# Reshaping a minibinder against a Winogradskyella lipocalin

A tyrosine on one strand of the target, a lipocalin family protein from Winogradskyella, offers a binder both an aromatic ring to lean on and a backbone to hydrogen-bond with. The surrounding site mixes hydrophobic side chains with acids and asparagines.

Target sequence: MKSLFKNYKLVLVALLIVPLAACSSDDDSINEPTVTELIIQKWYYYKMEDPNATPPAEVILSDCKQNNSLHIFDDGTIEVKSFNLYNDECQLMNVNNLTYEIDENNQYMTVVDDNDYTQQLEIISVTSNSLVLAGEDTILHFKR

Starting minibinder, 65 residues: VAKFRMRFTIKKKNGTYFSILGVFKVVYDEEDGEYYAYTPYGEVYLLEQDEDDDDTYYFDYEVDA

Co-folded model of the target and the binder:
Amino acid sequence: MKSLFKNYKLVLVALLIVPLAACSSDDDSINEPTVTELIIQKWYYYKMEDPNATPPAEVILSDCKQNNSLHIFDDGTIEVKSFNLYNDECQLMNVNNLTYEIDENNQYMTVVDDNDYTQQLEIISVTSNSLVLAGEDTILHFKR
Amino acid sequence: VAKFRMRFTIKKKNGTYFSILGVFKVVYDEEDGEYYAYTPYGEVYLLEQDEDDDDTYYFDYEVDA
């Protein structure tokens, strides 16, 4: 009965060490895709916002312009297609091929054309079926 | 109709610029000394230079719902 009282200090030290290991259980889902994996898709234009306008501006694109696409490929290329009404028919008006890079922190996408002009976009969010990109003044929502 | 401000950092007198709205062509007109943006649909806008950044130009783009 008399040896139990000497060991309680050792038990307290062991208990303090154990909770540190338990608090760091970062369940990194191996099944959760990265930004780079998610963004490699064909994205259809959907909605534009300017939250800084007075009043704030928001528009859902026309049915025809929702055929507009931003196709991001895993080879570092992008294809941009633009549609508009011509003779009351939704027709492909423009196709452009560009290159892109994503920064080390997966926060920014830089798009470069054949003339070395660049545009930096912030990757606000990406899921399996939605992409939100921001330029300096305009936020654009895409759907798969 | 809603208006969205489009900004471009112009490094060359003529170029193709990606914007999140599509691919725009920016052209310098030697006769009037102004920059113009062409939309992917062939629409033309006069660009205004930013007061604080000489390389930054903008216009207000009209988007139909």
């Amino acid at each position: 009965m008399k040896s139990l009282f000497k060991n309680y200090k050792l038990v307290l030290v062991a208990l303090l060490i154990v909770p540190l290991a338990a608090c760091s259980s970062d369940d990194d889902s191996i099944n959760e895709p990265t930004v780079t994996e998610l963004i490699i898709q064909k994205w259809y234009y959907y909605k534009m916002e300017d939250p800084n306008a007075t009043p704030p501006a928001e528009v859902i694109l026309s049915d025809c312009k929702q055929n507009n696409s931003l196709h991001i490929f895993d080879d570092g290329t992008i294809e941009v297609k633009s549609f508009n009404l011509y003779n009351d028919e939704c027709q492909l008006m423009n196709v452009n091929n560009l290159t892109y890079e994503i920064d080390e922190n997966n926060q920014y996408m830089t798009v470069v054309d054949d003339n070395d002009y660049t545009q930096q976009l912030e990757i606000i969010s990406v899921t399996s079926n939605s992409l939100v990109l921001a330029g300096e003044d305009t936020i654009l929502h895409f759907k798969r | 109709v809603a208006k969205f401000r489009m900004r471009f950092t112009i490094k060359k007198k003529n170029g193709t610029y990606f914007s999140i709205l599509g691919v725009f062509k920016v052209v310098y007109d030697e006769e009037d000394g102004e920059y113009y943006a062409y939309t992917p649909y062939g629409e033309v806008y006069l660009l205004e230079q930013d007061e604080d950044d000489d390389d930054t130009y903008y216009f207000d783009y009209e988007v139909d719902a």

All structures and outcomes here are computed predictions, and none comes from a laboratory measurement.

## 1. P40H

Problem: What happens when P40H puts histidine in a binder loop?

Solution: The mutant ranks far worse than the starting design. Binder Pro40 rests against target Ser82 and Asn94, whereas the histidine version cannot be placed reliably. Proline restricts the backbone, so it may hold this loop in a shape that fits.

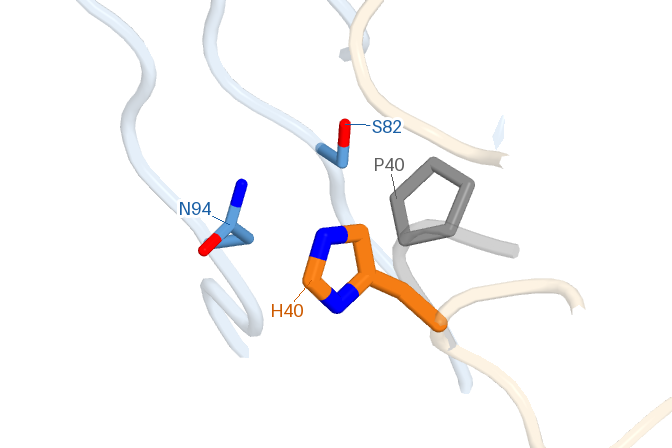
P40H beside target Ser82 and Asn94, with the old side chain gray, the new one orange and target residues blue. In every panel, a dashed line is a polar contact in that particular model; the discussion ignores those that don't recur across predictions.

## 2. K3R+F18L+Y41M

Problem: How does the starting design take K3R+F18L+Y41M?

Solution: It ranks worse, and its pose becomes uncertain. Originally, binder Phe18 lies among hydrophobic target residues including Leu70, Val80 and Leu98, Tyr41 hydrogen-bonds to target Asn68, and Lys3 only grazes the surface. Methionine lacks tyrosine's hydroxyl, a possible cost, but the three changes cannot be separated.

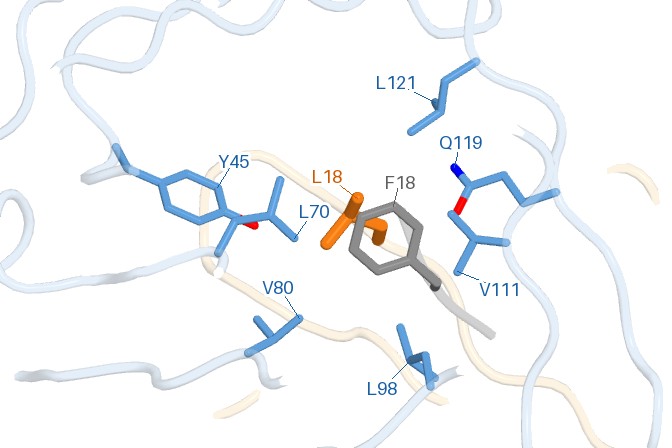
F18L with target Leu70, Val80, Leu98, Val111 and Leu121.

## 3. A2D+F4M+Y17W

Problem: What does A2D+F4M+Y17W do?

Solution: The calculation strongly disfavors it and finds no dependable pose. In the starting design, binder Phe4 covers target Met48, Glu49 and Asp50, and binder Tyr17 meets the target's Tyr117. An aspartate at nearby binder position 2 might be repelled by those acids.

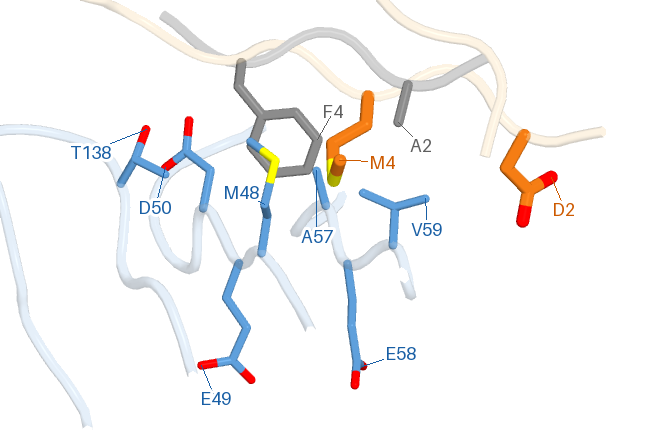
F4M and A2D laid onto the earlier pose, with target Met48, Glu49, Asp50 and Val59.

## 4. A2V+I10K+F18S

Problem: Where does A2V+I10K+F18S rank?

Solution: It ranks far better and becomes the running best. The pose shifts, and binder Val2 lies against target Met48, Glu49, Asp50, Glu58 and Val59, where alanine only brushed Val59. Binder Ser18 gives up phenylalanine's hydrophobic contacts and forms a backbone hydrogen bond to target Asp113. Binder position 10 has no steady contact before or after. A smaller residue at 18 may let the second strand settle differently, though no single change can be credited.

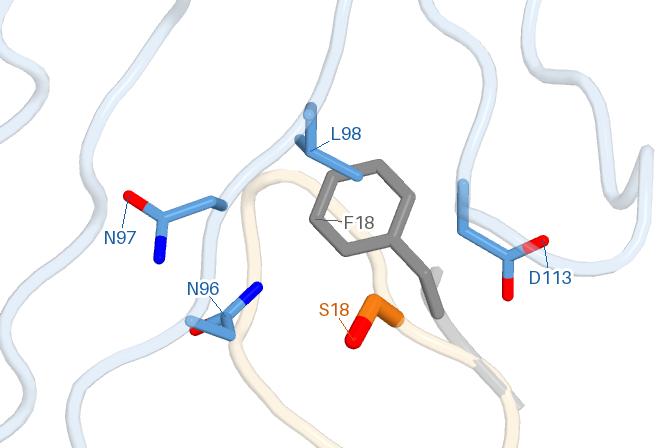
F18S with target Asn96, Leu98 and Asp113, the old binder laid onto the new pose.

## 5. V2R+K11H+T16P

Problem: How does V2R+K11H+T16P compare with the running best?

Solution: It is far inferior by the score. Binder Arg2 reaches only target Ala57 and Val59, and His11 loses the lysine's hydrogen bond to the backbone of target Asn115. Binder Pro16 does touch Asn115, but proline lacks a backbone NH and may disturb the second strand.

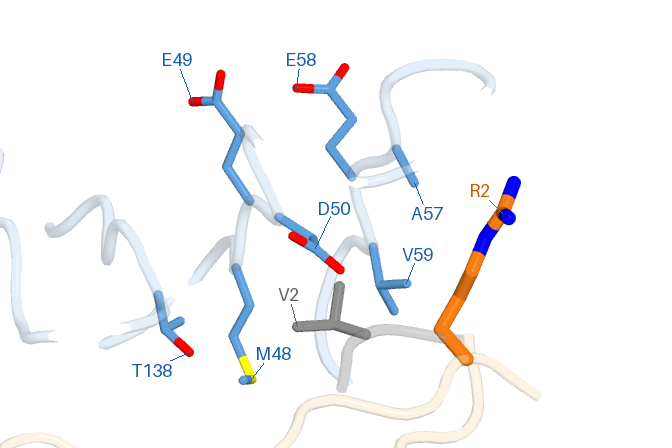
V2R with target Met48, Glu49, Ala57 and Val59.

## 6. F4H+S19V+G22A

Problem: What follows from F4H+S19V+G22A?

Solution: The modelled interface deteriorates sharply, leaving no trustworthy pose. In the running best, binder Phe4 contacts target Met48, Asp137 and Thr138, and binder Ser19 has a backbone hydrogen bond to target Asn96. Polar histidine may pack less well, while valine and alanine could crowd the second strand and its loop.

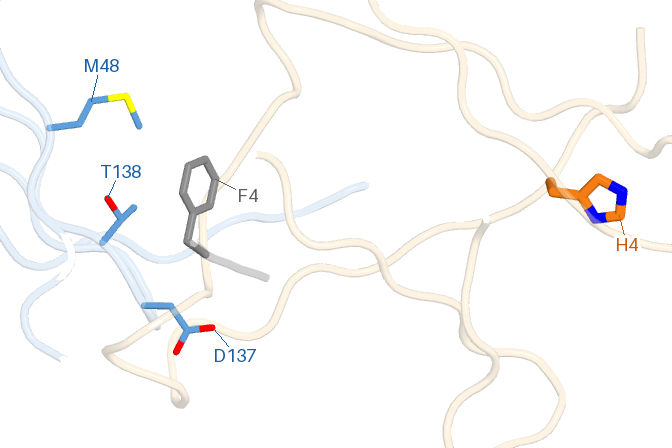
F4H laid onto the earlier pose, with target Met48, Asp137 and Thr138.

## 7. V1F+R5M+R7F

Problem: What if V1F+R5M+R7F makes the start of the binder more hydrophobic?

Solution: This mutant ranks far worse. Replacing binder Arg7 removes a salt bridge with target Glu136 and a backbone hydrogen bond to target Tyr117. Binder position 5 loses its backbone bond to target Asp137, and position 1 stays peripheral. This acidic target loop probably prefers positively charged partners.

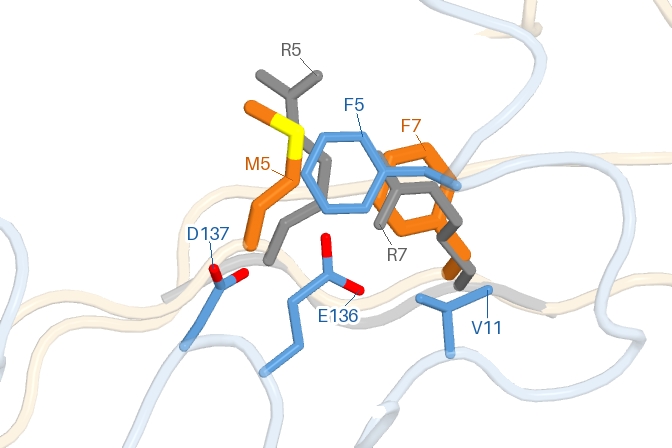
R7F and R5M with target Glu136 and Asp137.

## 8. S18G

Problem: What is the effect of S18G alone, in the second strand?

Solution: The calculation disfavors it. Binder Gly18 keeps the backbone hydrogen bond to target Asp113 but no longer packs against that residue. The lost contact, or glycine's flexibility within a strand, may be responsible.

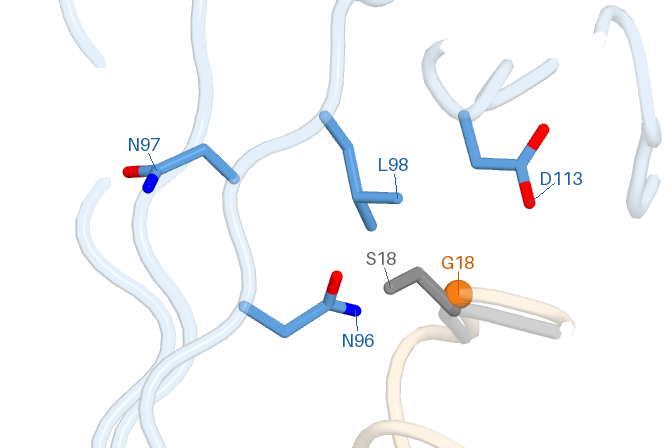
S18G with target Asn96, Asn97, Leu98 and Asp113.

## 9. G22T+Y41R+A65L

Problem: How do the loop changes G22T+Y41R+A65L fare?

Solution: They rank far worse. Binder Arg41 loses all the tyrosine's contacts, with target Lys65, Asn68, Ser82 and Asn84, perhaps partly through repulsion from the lysine. Binder Thr22 finds no steady partner. New packing of binder Leu65 against target Met48, Val59 and Leu61 apparently does not compensate.

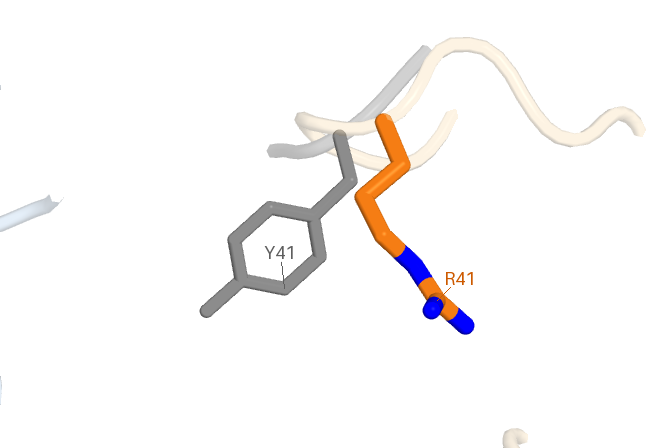
Y41R, with the old binder laid onto the new pose.

## 10. S18R

Problem: How does a long, charged side chain fare in S18R?

Solution: It is inferior by the score. Binder Arg18 keeps the backbone bond to target Asp113, touches target Asn96 and adds a salt bridge with target Asp114. These contacts do not explain the decline, although binder Arg5 loses its backbone bond to target Asp137, as it does with S18G.

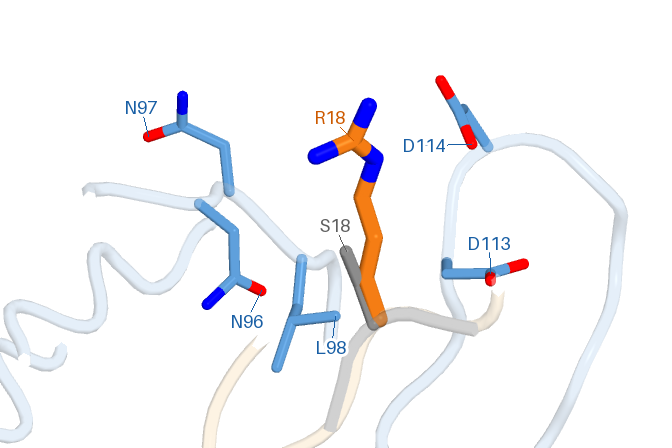
S18R with target Asn96, Asp113 and Asp114.

## 11. Y17P+S19D+L21S

Problem: What comes of Y17P+S19D+L21S, in and just after the second strand?

Solution: The mutant is strongly disfavored, and its placement is unreliable. It removes binder Tyr17 and Leu21, which rest on target Tyr117 and Leu140 respectively. Proline and aspartate are also poor strand formers, so the backbone bond from binder position 19 to target Asn96 may suffer.

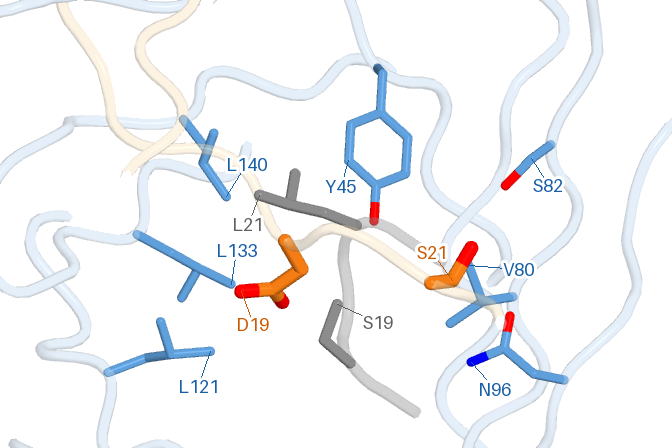
S19D and L21S laid onto the earlier pose, with target Tyr45, Asn96 and Leu140.

## 12. V23H

Problem: What does V23H do in the third strand?

Solution: The ranking is essentially unchanged, and valine stays. Binder His23 contacts target Asn94 in place of Asn96. Elsewhere, binder Arg7 gains a salt bridge with target Asp137 while binder Ser19 loses its bond to Asn96, so gains and losses may cancel.

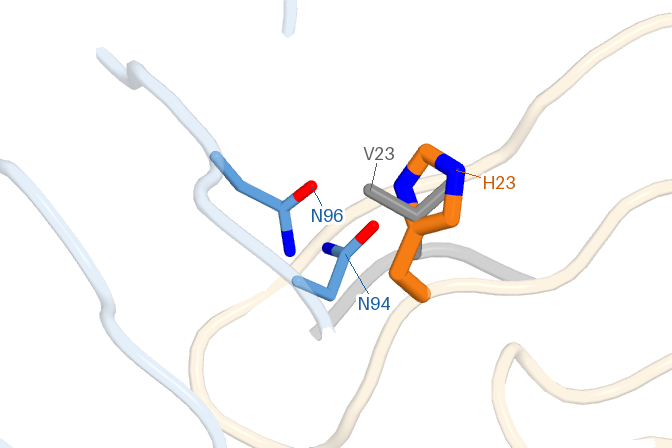
V23H with target Asn94 and Asn96.

## 13. M6I+S19R+V63I

Problem: How does the calculation treat M6I+S19R+V63I?

Solution: It ranks the mutant far worse and yields no convincing pose. Beforehand, binder Met6 only skims target Tyr117, binder Val63 touches target Met48, and binder Ser19 bonds to target Asn96. Arginine may be too bulky at 19, but its effect is not isolated.

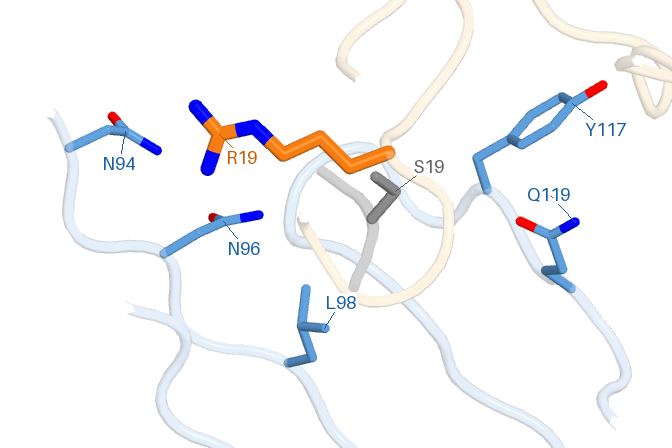
S19R with target Asn94, Asn96, Tyr117 and Gln119.

## 14. S18H+L21D+Y41H

Problem: What results from S18H+L21D+Y41H?

Solution: The modelled interface deteriorates greatly, and the pose shifts. Binder His18 retains the backbone bond to target Asp113, and binder His41 hydrogen-bonds to target Asn84 instead of Asn68. Binder Asp21 scarcely reaches target Leu140, a hydrophobic neighbor that probably suits leucine better than a charge.

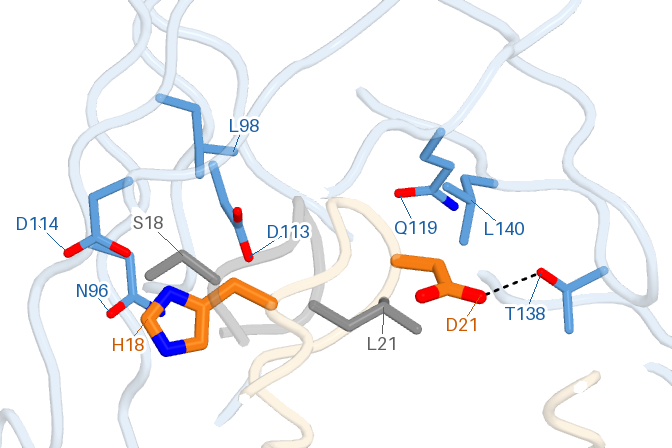
S18H and L21D with target Asn96, Asp113, Gln119 and Leu140.

## 15. R7Y+I20L+Y41T

Problem: Where does R7Y+I20L+Y41T stand?

Solution: It is far inferior by the score. Binder Tyr7 loses both the salt bridge with target Glu136 and the backbone bond to target Tyr117, and binder Thr41 touches only target Asn84. Binder Leu20 still sits against target Leu70 and Leu121 but loses a backbone bond to target Gln119. Any of these losses could contribute.

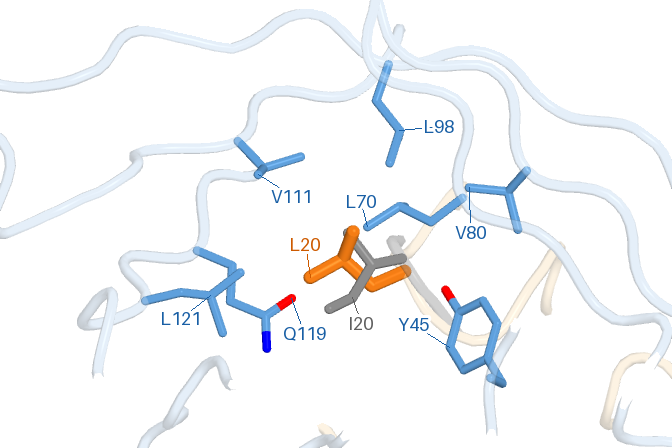
I20L with target Tyr45, Leu70, Gln119 and Leu121.

## 16. M6N

Problem: What does M6N do in the first strand?

Solution: The modelled interface improves, and this mutant becomes the running best. Binder Met6 hardly meets target Tyr117 and Asn6 has no steady contact, so local contacts offer no explanation. The effect may be indirect, since binder Phe4 gains target Glu49, Asp50 and Val59 as binder Val2 releases target Met48, Glu49 and Asp50.

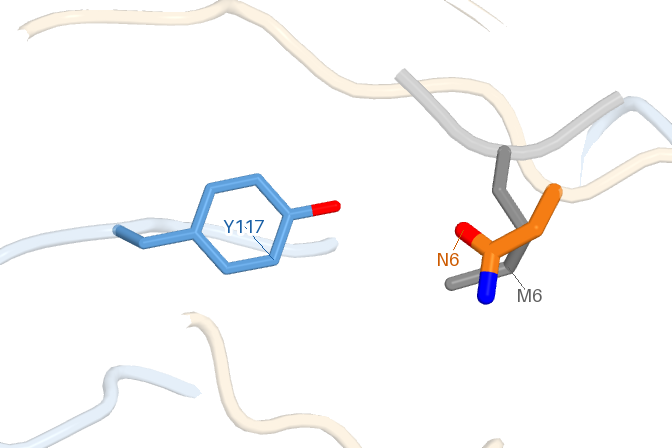
M6N with target Tyr117.

## 17. V23S+Y41D+E51P

Problem: How does the running best respond to V23S+Y41D+E51P?

Solution: The mutant ranks far worse. Binder Asp41 hydrogen-bonds to target Asn84 but gives up the ring's packing against target Asn84 and Met93. Binder Ser23 keeps target Asn96 and loses Asn94, so reduced packing is a plausible cause. Binder position 51 makes no steady contact, though proline could affect the fold.

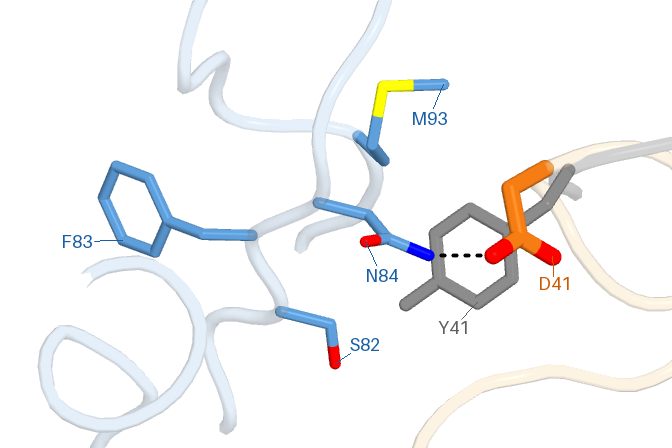
Y41D with target Ser82, Phe83, Asn84 and Met93.

## 18. K12P+V63I+D64S

Problem: What comes of the loop changes K12P+V63I+D64S?

Solution: The calculation favors them, and all three are kept. Binder Ser64 forms hydrogen bonds, including a backbone one, with target Lys65, whereas aspartate only grazed target Val59 and Ser62. Binder Ile63 keeps valine's contacts with target Met48 and Val59, and binder position 12 still has no steady partner. The new bonds may anchor the tail, but no mutant tests them alone.

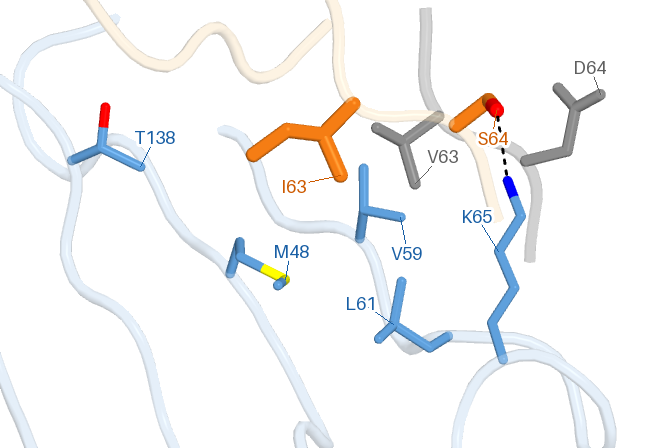
V63I and D64S with target Met48, Val59, Leu61 and Lys65.

## The overall best design

The best design carries A2V+M6N+I10K+K12P+F18S+V63I+D64S. It ranks far better than the start, and its predicted interface is confident.

Final sequence: VVKFRNRFTKKPKNGTYSSILGVFKVVYDEEDGEYYAYTPYGEVYLLEQDEDDDDTYYFDYEISA

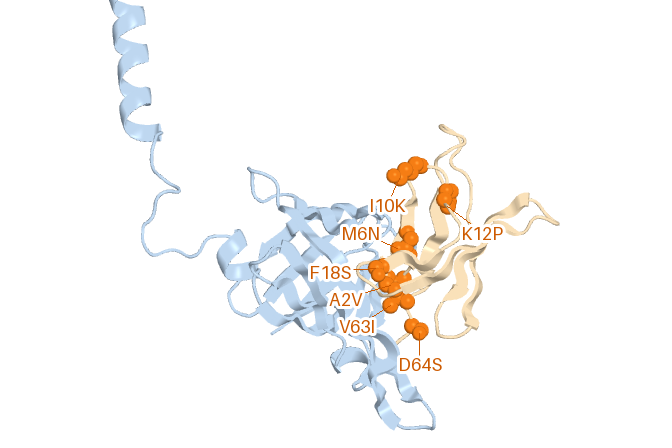
The whole final complex, with the target pale blue, the binder pale orange and side chains that differ from the start as orange spheres.

## What this target wants

The predictions favor a binder whose strands and adjoining loop make backbone hydrogen bonds: Lys3 to target Thr138, Arg7 to target Tyr117, Ser18 to target Asp113, Ser19 to target Asn96, and Ile20 to target Tyr45 and Gln119. Single changes support serine over glycine or arginine at binder position 18, and asparagine over methionine at 6, where the final model shows a hydrogen bond to target Gln119.

The favored packing puts binder Val2 and Ile63 on target Met48 and Val59, binder Phe4 and Ile20 on the target's leucines, binder Tyr17 on target Tyr117, and binder Tyr41 on target Asn84 and Met93. Binder Arg5 and Arg7 pair with target Glu136, and the small, polar binder Ser64 meets target Lys65.

The calculation argues against removing those arginines, placing acids at binder positions 2 or 21, putting proline in the second strand, or replacing binder Ser19, Pro40 or Tyr41. Apart from P40H, these warnings rest on combined changes, so each is tentative.